An aspartate near the end of a helix sat at the heart of this binding site, on a polymerase nucleotidyl transferase domain-containing protein from Bacillaceae. The binder was a nanobody. No experiment stood behind the structures or binding outcomes described here; all were predictions.

The target: MKVLEKQIKESKKFLQEEYGIKKIGIFGSYARNEQQDSSDVDILIESEKALGLEFLSIKYYLEDKLGMKVDLATETMLKPQLREQILKEIVYLWDDTE

The starting nanobody: QVQLVESGGALVQPGGSLRLSCAASGFTDIPLGDRWYRQAPGKEREWVAGIFRFPPDTSYEDSVEGRFTISRDDARNTVYLQMNSLKPEDTAVYYCTKSVLDIVPNRVEIYWGQGTQVTVSS

Modelled complex:
Amino acid sequence: MKVLEKQIKESKKFLQEEYGIKKIGIFGSYARNEQQDSSDVDILIESEKALGLEFLSIKYYLEDKLGMKVDLATETMLKPQLREQILKEIVYLWDDTE
Amino acid sequence: QVQLVESGGALVQPGGSLRLSCAASGFTDIPLGDRWYRQAPGKEREWVAGIFRFPPDTSYEDSVEGRFTISRDDARNTVYLQMNSLKPEDTAVYYCTKSVLDIVPNRVEIYWGQGTQVTVSS
């Protein structure tokens, strides 16, 4: 978890400048400290821009940076019945939204 | 498929230096970042350093920053870890990994080497 936080925080300037990422957080097993060595890391993002194909580019970038498989999501991609649970456990690394 | 072979592990005195190598062979679609991990007896495996491509960058675990340097030679398909000012706490098996984007099925795959032993002792 501490290494993931460092690597994602180091990526802030790039993600904001290239993709307009306003906030990014870790949820799921890594946020609950229940992960296994092969677990995907669940990451939630919000961008000031509409993300078409750039969504895959962000996933690719994060997988390279973290050396892990990444389950990338936006809030609208979350199933409504899971959204409350996810937002309770999420650990935001930055949140520049108003 | 990709195979990774680490080499360069040895017994050294505290304050000494070693250079580890990680030679990659086999076919890959799109290479991504490379990393070093280490695992001491009875401890969990820990990340040590990474070298990335998009954009080019390096990153280090706090306890090795300033002492270890990761580098890459694409012509030789080899990644290095230069380890200076070695301490007994650096004693571990060192593993390299290579992340690769496979176009089919469009997935990041992570390959591991089998490890090389570094021992820092008087």

With each chain numbered sequentially, that aspartate was Asp64. The binder's Leu32, Gly33 and Arg35 in CDR1 and Phe52 in CDR2 gathered around it, while CDR3 lay against the target's Tyr60, Glu63, Gly67 and Met68. Each design was made by mutating the current lead, initially this nanobody.

Here Ile30 to Thr, Leu32 to Val, Arg35 to Tyr and Phe52 to Trp lowered predicted binding. Arg35 had hydrogen-bonded to the backbone of the target's Asp64, with Leu32 and Phe52 resting against the same residue. Bulkier rings may have crowded that spot, but the design could not be placed reliably.

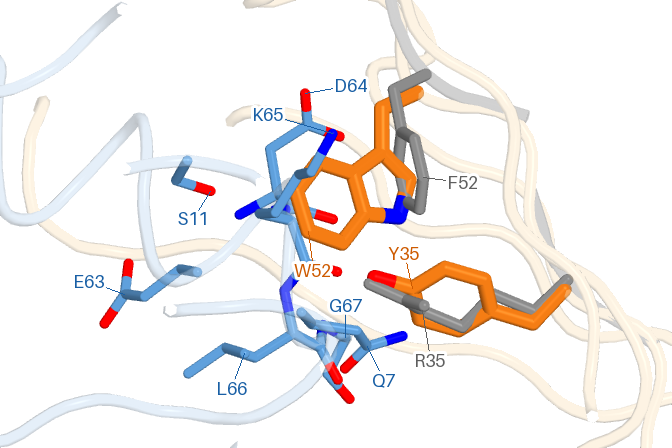
Arg35 to Tyr and Phe52 to Trp on the earlier pose, with old side chains gray, new ones orange, and target residues including Asp64 and Lys65 blue. These views use one predicted model apiece and draw its polar contacts as dashes; only those that persist from model to model count as bonds in the text.

Edited by Ile30 to Asp, Ser59 to Tyr, Val108 to Ile and Ile110 to Tyr, the binder was expected to bind less strongly. Ser59 had hydrogen-bonded to the target's Glu10, a short link that tyrosine would probably overshoot. The new pose was too uncertain to confirm this.

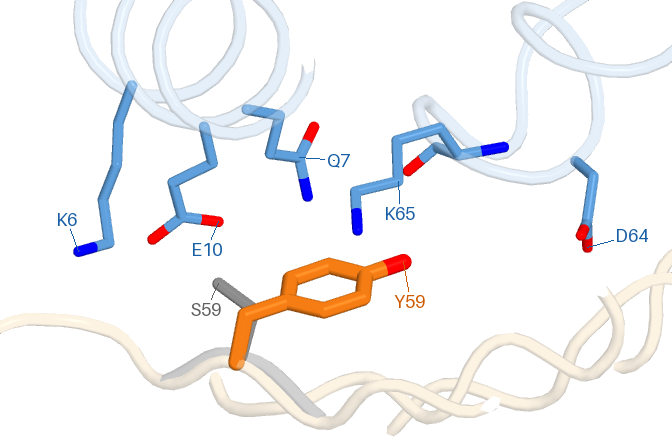
Ser59 to Tyr on the earlier pose, near target Lys6, Gln7 and Glu10.

After Arg35 to Phe, Phe54 to Tyr and Val108 to Arg, the complex was predicted to form less readily. Val108 had touched the target's Glu63, so arginine looked chemically reasonable there, but phenylalanine lacked Arg35's charge and hydrogen-bond donors. No dependable structure emerged to clarify their roles.

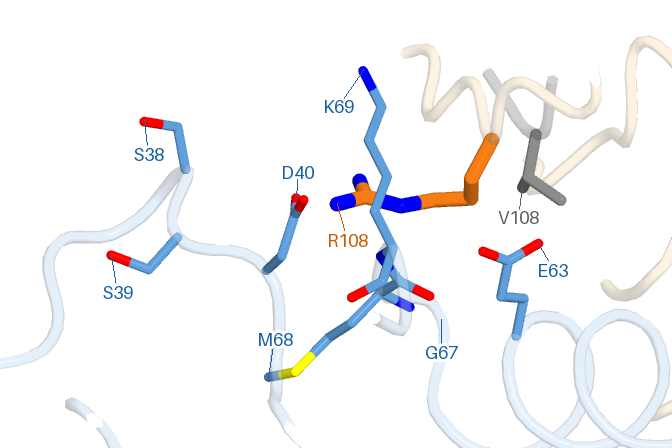
Val108 to Arg on the earlier pose, near target Asp40, Glu63 and Lys69.

Summary for Gly33 to His, Arg53 to Tyr and Arg107 to Glu: a predicted setback. The two arginines had made little or no contact, whereas Gly33's backbone had bonded to the target's Asp64. Histidine may have been too bulky there, though its placement remained unclear.

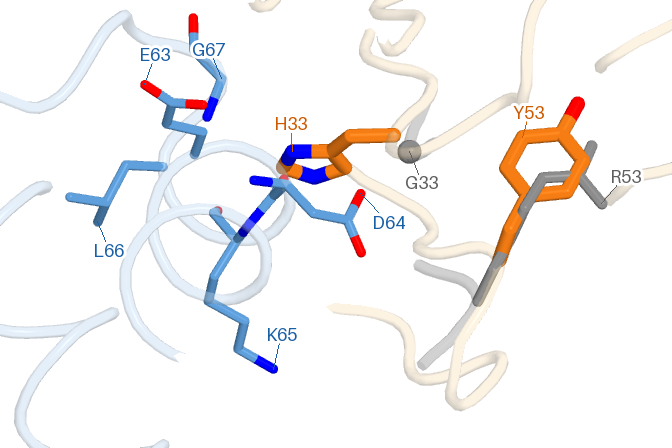
Gly33 to His and Arg53 to Tyr on the earlier pose, near target Asp64 and Lys65.

Here Leu32 to Tyr, on its own, greatly raised predicted binding. Leucine had only leaned on the target's Asp64; tyrosine kept that contact and also reached neighboring Glu63, packing against it and forming a hydrogen bond. A longer side chain with a polar tip apparently suited this acidic pair. The backbones of the binder's Arg53 and Phe54 also gained bonds to Asp64, and this became the current lead.

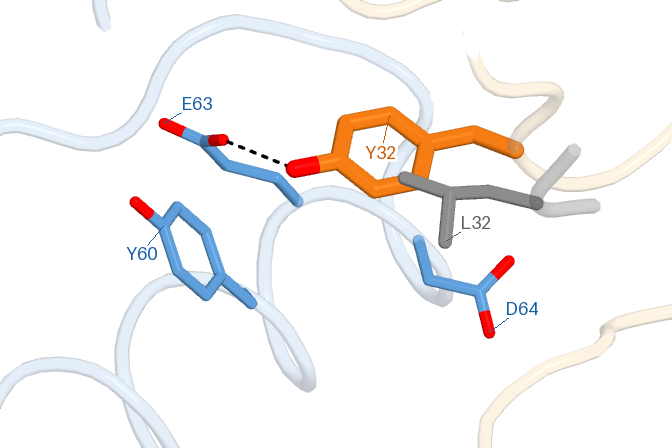
Leu32 to Tyr beside target Tyr60, Glu63 and Asp64.

Edited by Tyr32 back to Leu, Phe52 to Tyr and Ile110 to Phe, the binder was expected to bind more strongly. Position 32 gave up its bond to the target's Glu63, but Tyr52 added one to the backbone of the target's Lys65. Where Ile110 had by now only grazed the target's Gly67, Phe110 spread across Glu63, Gly67, Met68 and Lys69. The target's Asp64 also gained a salt bridge from the binder's Arg35 and a hydrogen bond from its Ser99. These gains seemingly outweighed the losses, and all three mutations were carried forward.

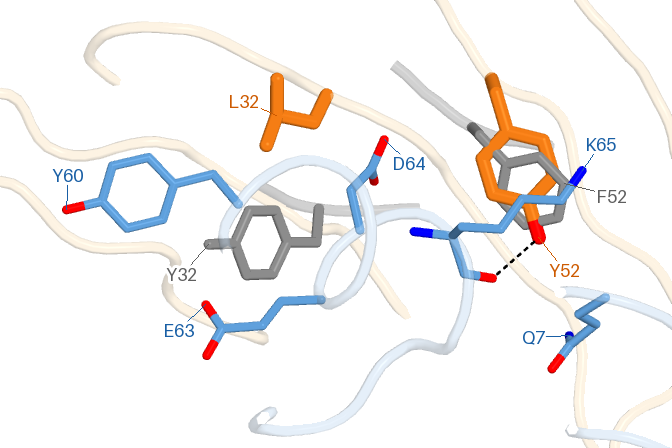
Phe52 to Tyr and Tyr32 to Leu beside target Glu63, Asp64 and Lys65.

After Asp34 to Asn, Pro55 to Leu, Pro105 to Arg and Asn106 to Pro, the complex was predicted to form more readily. Pro55 had rested on the target's Phe14; Leu55 instead made a backbone hydrogen bond to the target's Tyr61. The binder's Phe54 settled against both rings, perhaps because removing proline freed a backbone NH and let the loop adjust. Pro106 still touched the target's Tyr60, without asparagine's hydrogen bonds, while positions 34 and 105 made no lasting contact. This became the current lead, though no single mutation could be credited.

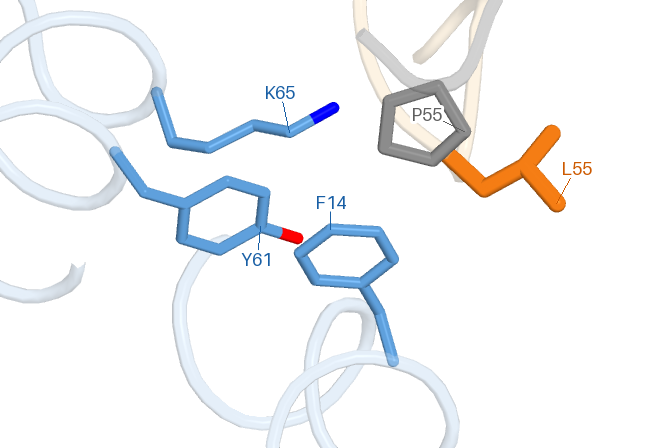
Pro55 to Leu beside target Phe14, Tyr61 and Lys65.

Summary for Arg35 to His, Tyr52 to Lys and Pro106 to Val: a large predicted setback. No trustworthy pose emerged, but histidine probably could not maintain the salt bridge to the target's Asp64, and lysine would have brought a like charge close to the target's Lys65.

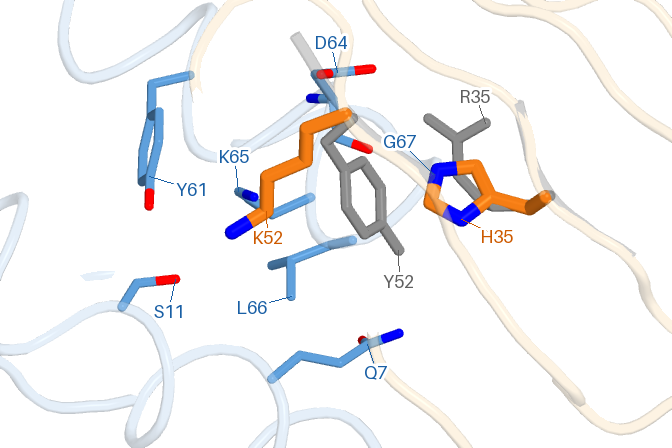
Tyr52 to Lys and Arg35 to His on the earlier pose, near target Asp64 and Lys65.

Here Pro56 to Leu alone sharply lowered predicted binding. Proline had pressed against the target's Glu10 and made a backbone bond to its Lys65. Leucine held neither contact, and the binder's Phe54 lost its grip on the target's Phe14, Tyr61 and Lys65. This proline probably kept CDR2 in shape.

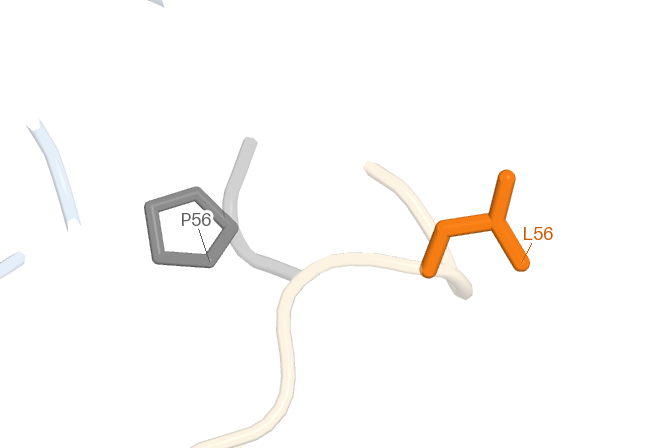
Pro56 to Leu, with the old binder laid onto the new pose and no target residue near enough to draw.

Edited by Arg35 to His, Tyr52 to Trp and Val108 to Tyr, the binder was expected to bind far less strongly. It lost the arginine that paired with the target's Asp64, and a large ring replaced the compact valine lying against the target's Tyr60 and Glu63. With the pose unresolved, crowding was only a plausible explanation.

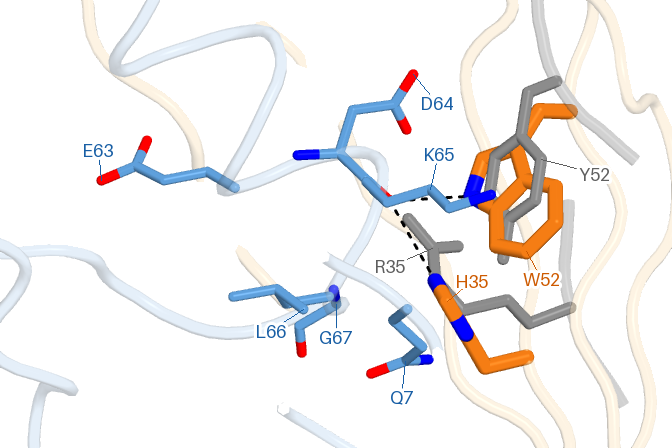
Arg35 to His and Tyr52 to Trp near target Asp64, Lys65 and Gly67.

After Phe54 to Val, Ser99 to Arg and Phe110 to Gln, the complex was predicted to form much less readily. Two well-packed rings disappeared, along with the serine that bonded to the target's Asp64. Any of these losses could have mattered, and no reliable complex was obtained.

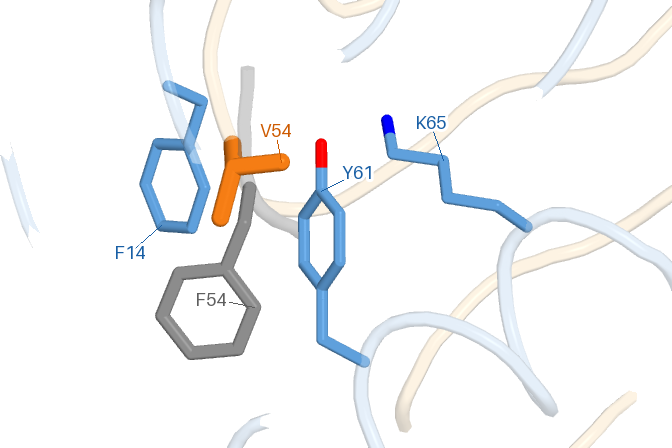
Phe54 to Val on the earlier pose, near target Phe14, Tyr61 and Lys65.

Summary for Gly33 to Ser, Phe54 to Tyr, Leu55 to Pro and Pro106 to Arg: a predicted setback. Ser33 added a hydrogen bond to the target's Asp64, and Arg106 traded packing for a backbone bond to the target's Tyr60. However, Tyr54 only brushed the target's Tyr61, Pro55 gave up the bond to that residue, and Pro56 lost its contacts. The loosened CDR2 likely cost more than the new bonds returned.

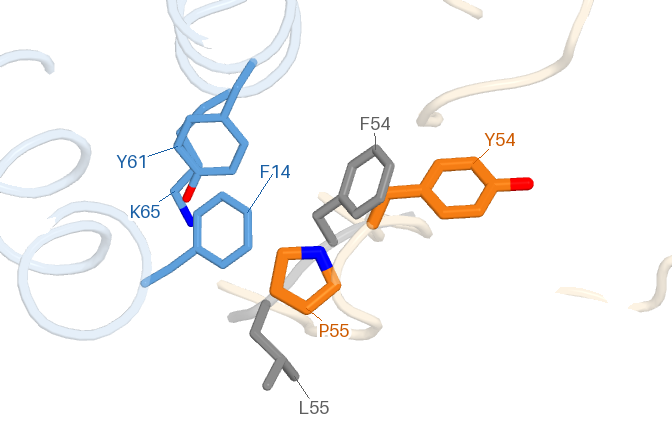
Phe54 to Tyr and Leu55 to Pro beside target Phe14, Tyr61 and Lys65.

Here Ser59 to His, Leu101 to Trp and Arg107 to Phe greatly lowered predicted binding. Ser59 had bonded to the target's Glu10, and Leu101 had rested on the target's Tyr60. Both replacements may have been too large, although the model gave no firm placement.

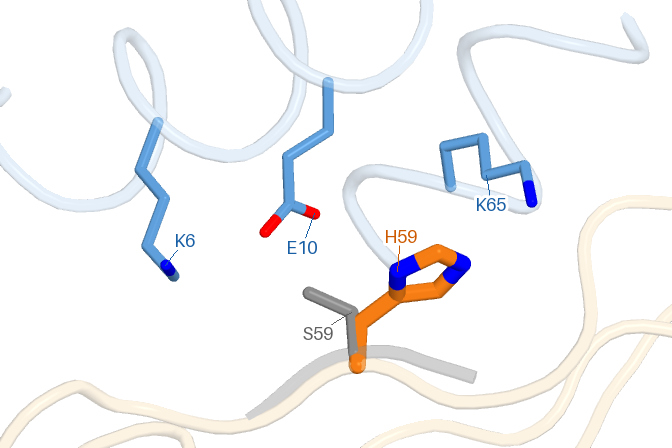
Ser59 to His on the earlier pose, near target Lys6, Glu10 and Lys65.

Edited by Gly33 to Ser, Arg35 to Leu and Val108 to Ile, the binder was expected to bind less strongly. Ser33 again added a bond to the target's Asp64, and Ile108 stayed in touch with the target's Tyr60 and Lys69. Leu35, though, merely skimmed the surface, making the lost salt bridge the likeliest cause.

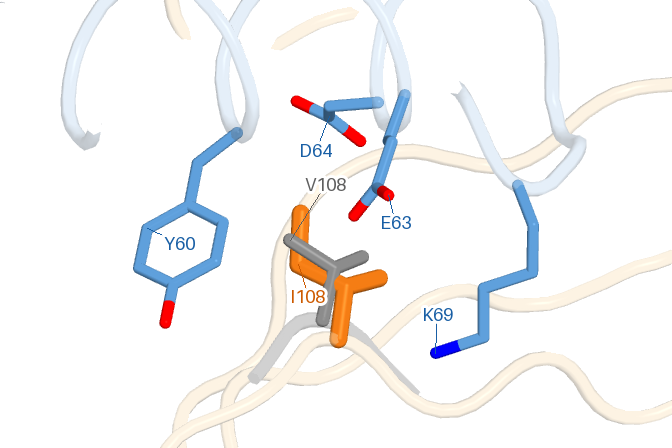
Val108 to Ile beside target Tyr60, Glu63, Asp64 and Lys69.

After Arg35 to Met, Leu55 to Asp, Pro56 to Gln and Val108 to Trp, the complex was predicted to form far less readily. The new contacts could not be established, but the design lacked both the charged partner of the target's Asp64 and the proline that seemed to brace CDR2.

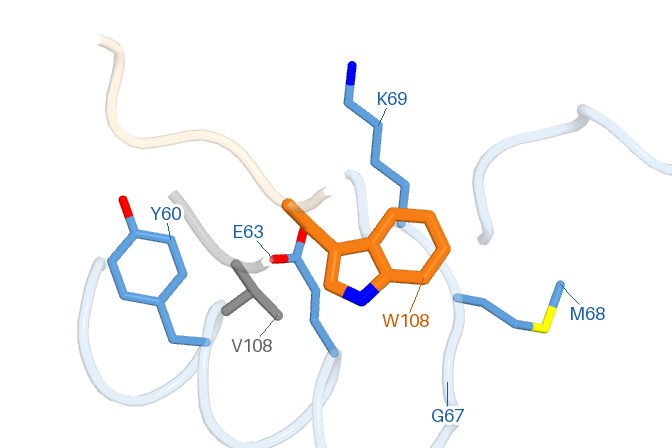
Val108 to Trp near target Tyr60, Glu63 and Lys69.

Summary for Arg35 to Asn, Pro106 to Trp and Phe110 to His: a large predicted setback. Asn35 scarcely reached the target's Asp64, position 106 shifted from the target's Tyr60 to its Leu56, and His110 touched only the target's Gly67. The binder's Ser99 and Val108 also lost hydrogen bonds, suggesting that CDR3 had slipped.

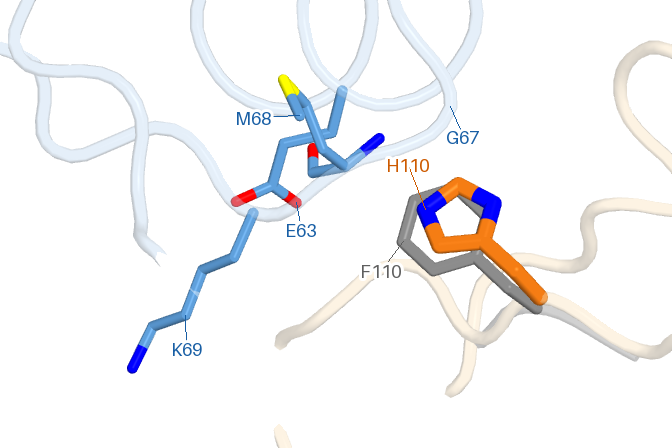
Phe110 to His beside target Glu63, Gly67, Met68 and Lys69.

The best design overall carried Asp34 to Asn, Phe52 to Tyr, Pro55 to Leu, Pro105 to Arg, Asn106 to Pro and Ile110 to Phe. It was predicted to bind far better than the start, with a confidently modelled interface.

Its sequence: QVQLVESGGALVQPGGSLRLSCAASGFTDIPLGNRWYRQAPGKEREWVAGIYRFLPDTSYEDSVEGRFTISRDDARNTVYLQMNSLKPEDTAVYYCTKSVLDIVRPRVEFYWGQGTQVTVSS

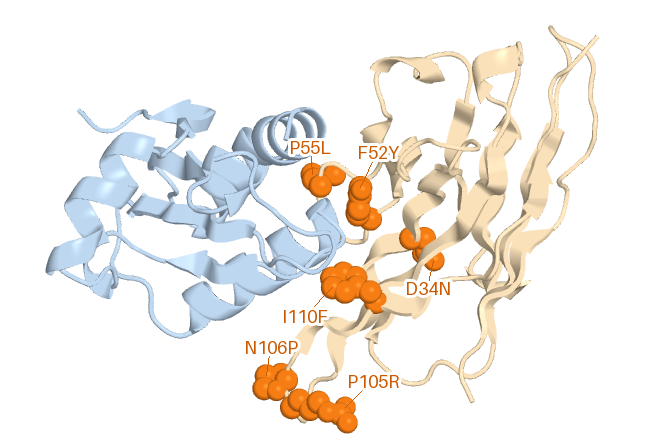
The final complex, with the target pale blue, the binder pale orange and side chains that differ from the start as orange spheres.

The predictions favored a binder that surrounded the target's Asp64, with a long, positive arginine at 35, a small hydrogen-bonding serine at 99 and a backbone bond from 33. Tyrosine at 52 tied this cluster to the target's Lys65. Leucine served at 32, although tyrosine did much better in the one direct comparison. On the flanks, the favored design used phenylalanine at 54 against the target's Phe14 and Tyr61, and another at 110 across the target's Gly67 to Lys69 loop. It also had leucine at 55, proline at 56 and compact residues at 59 and 108.

The clearest thing to avoid was trading Pro56 for leucine. The predictions also went against every design that replaced Arg35 or Phe54, or enlarged Ser59 or Val108, although those mutations always came with others.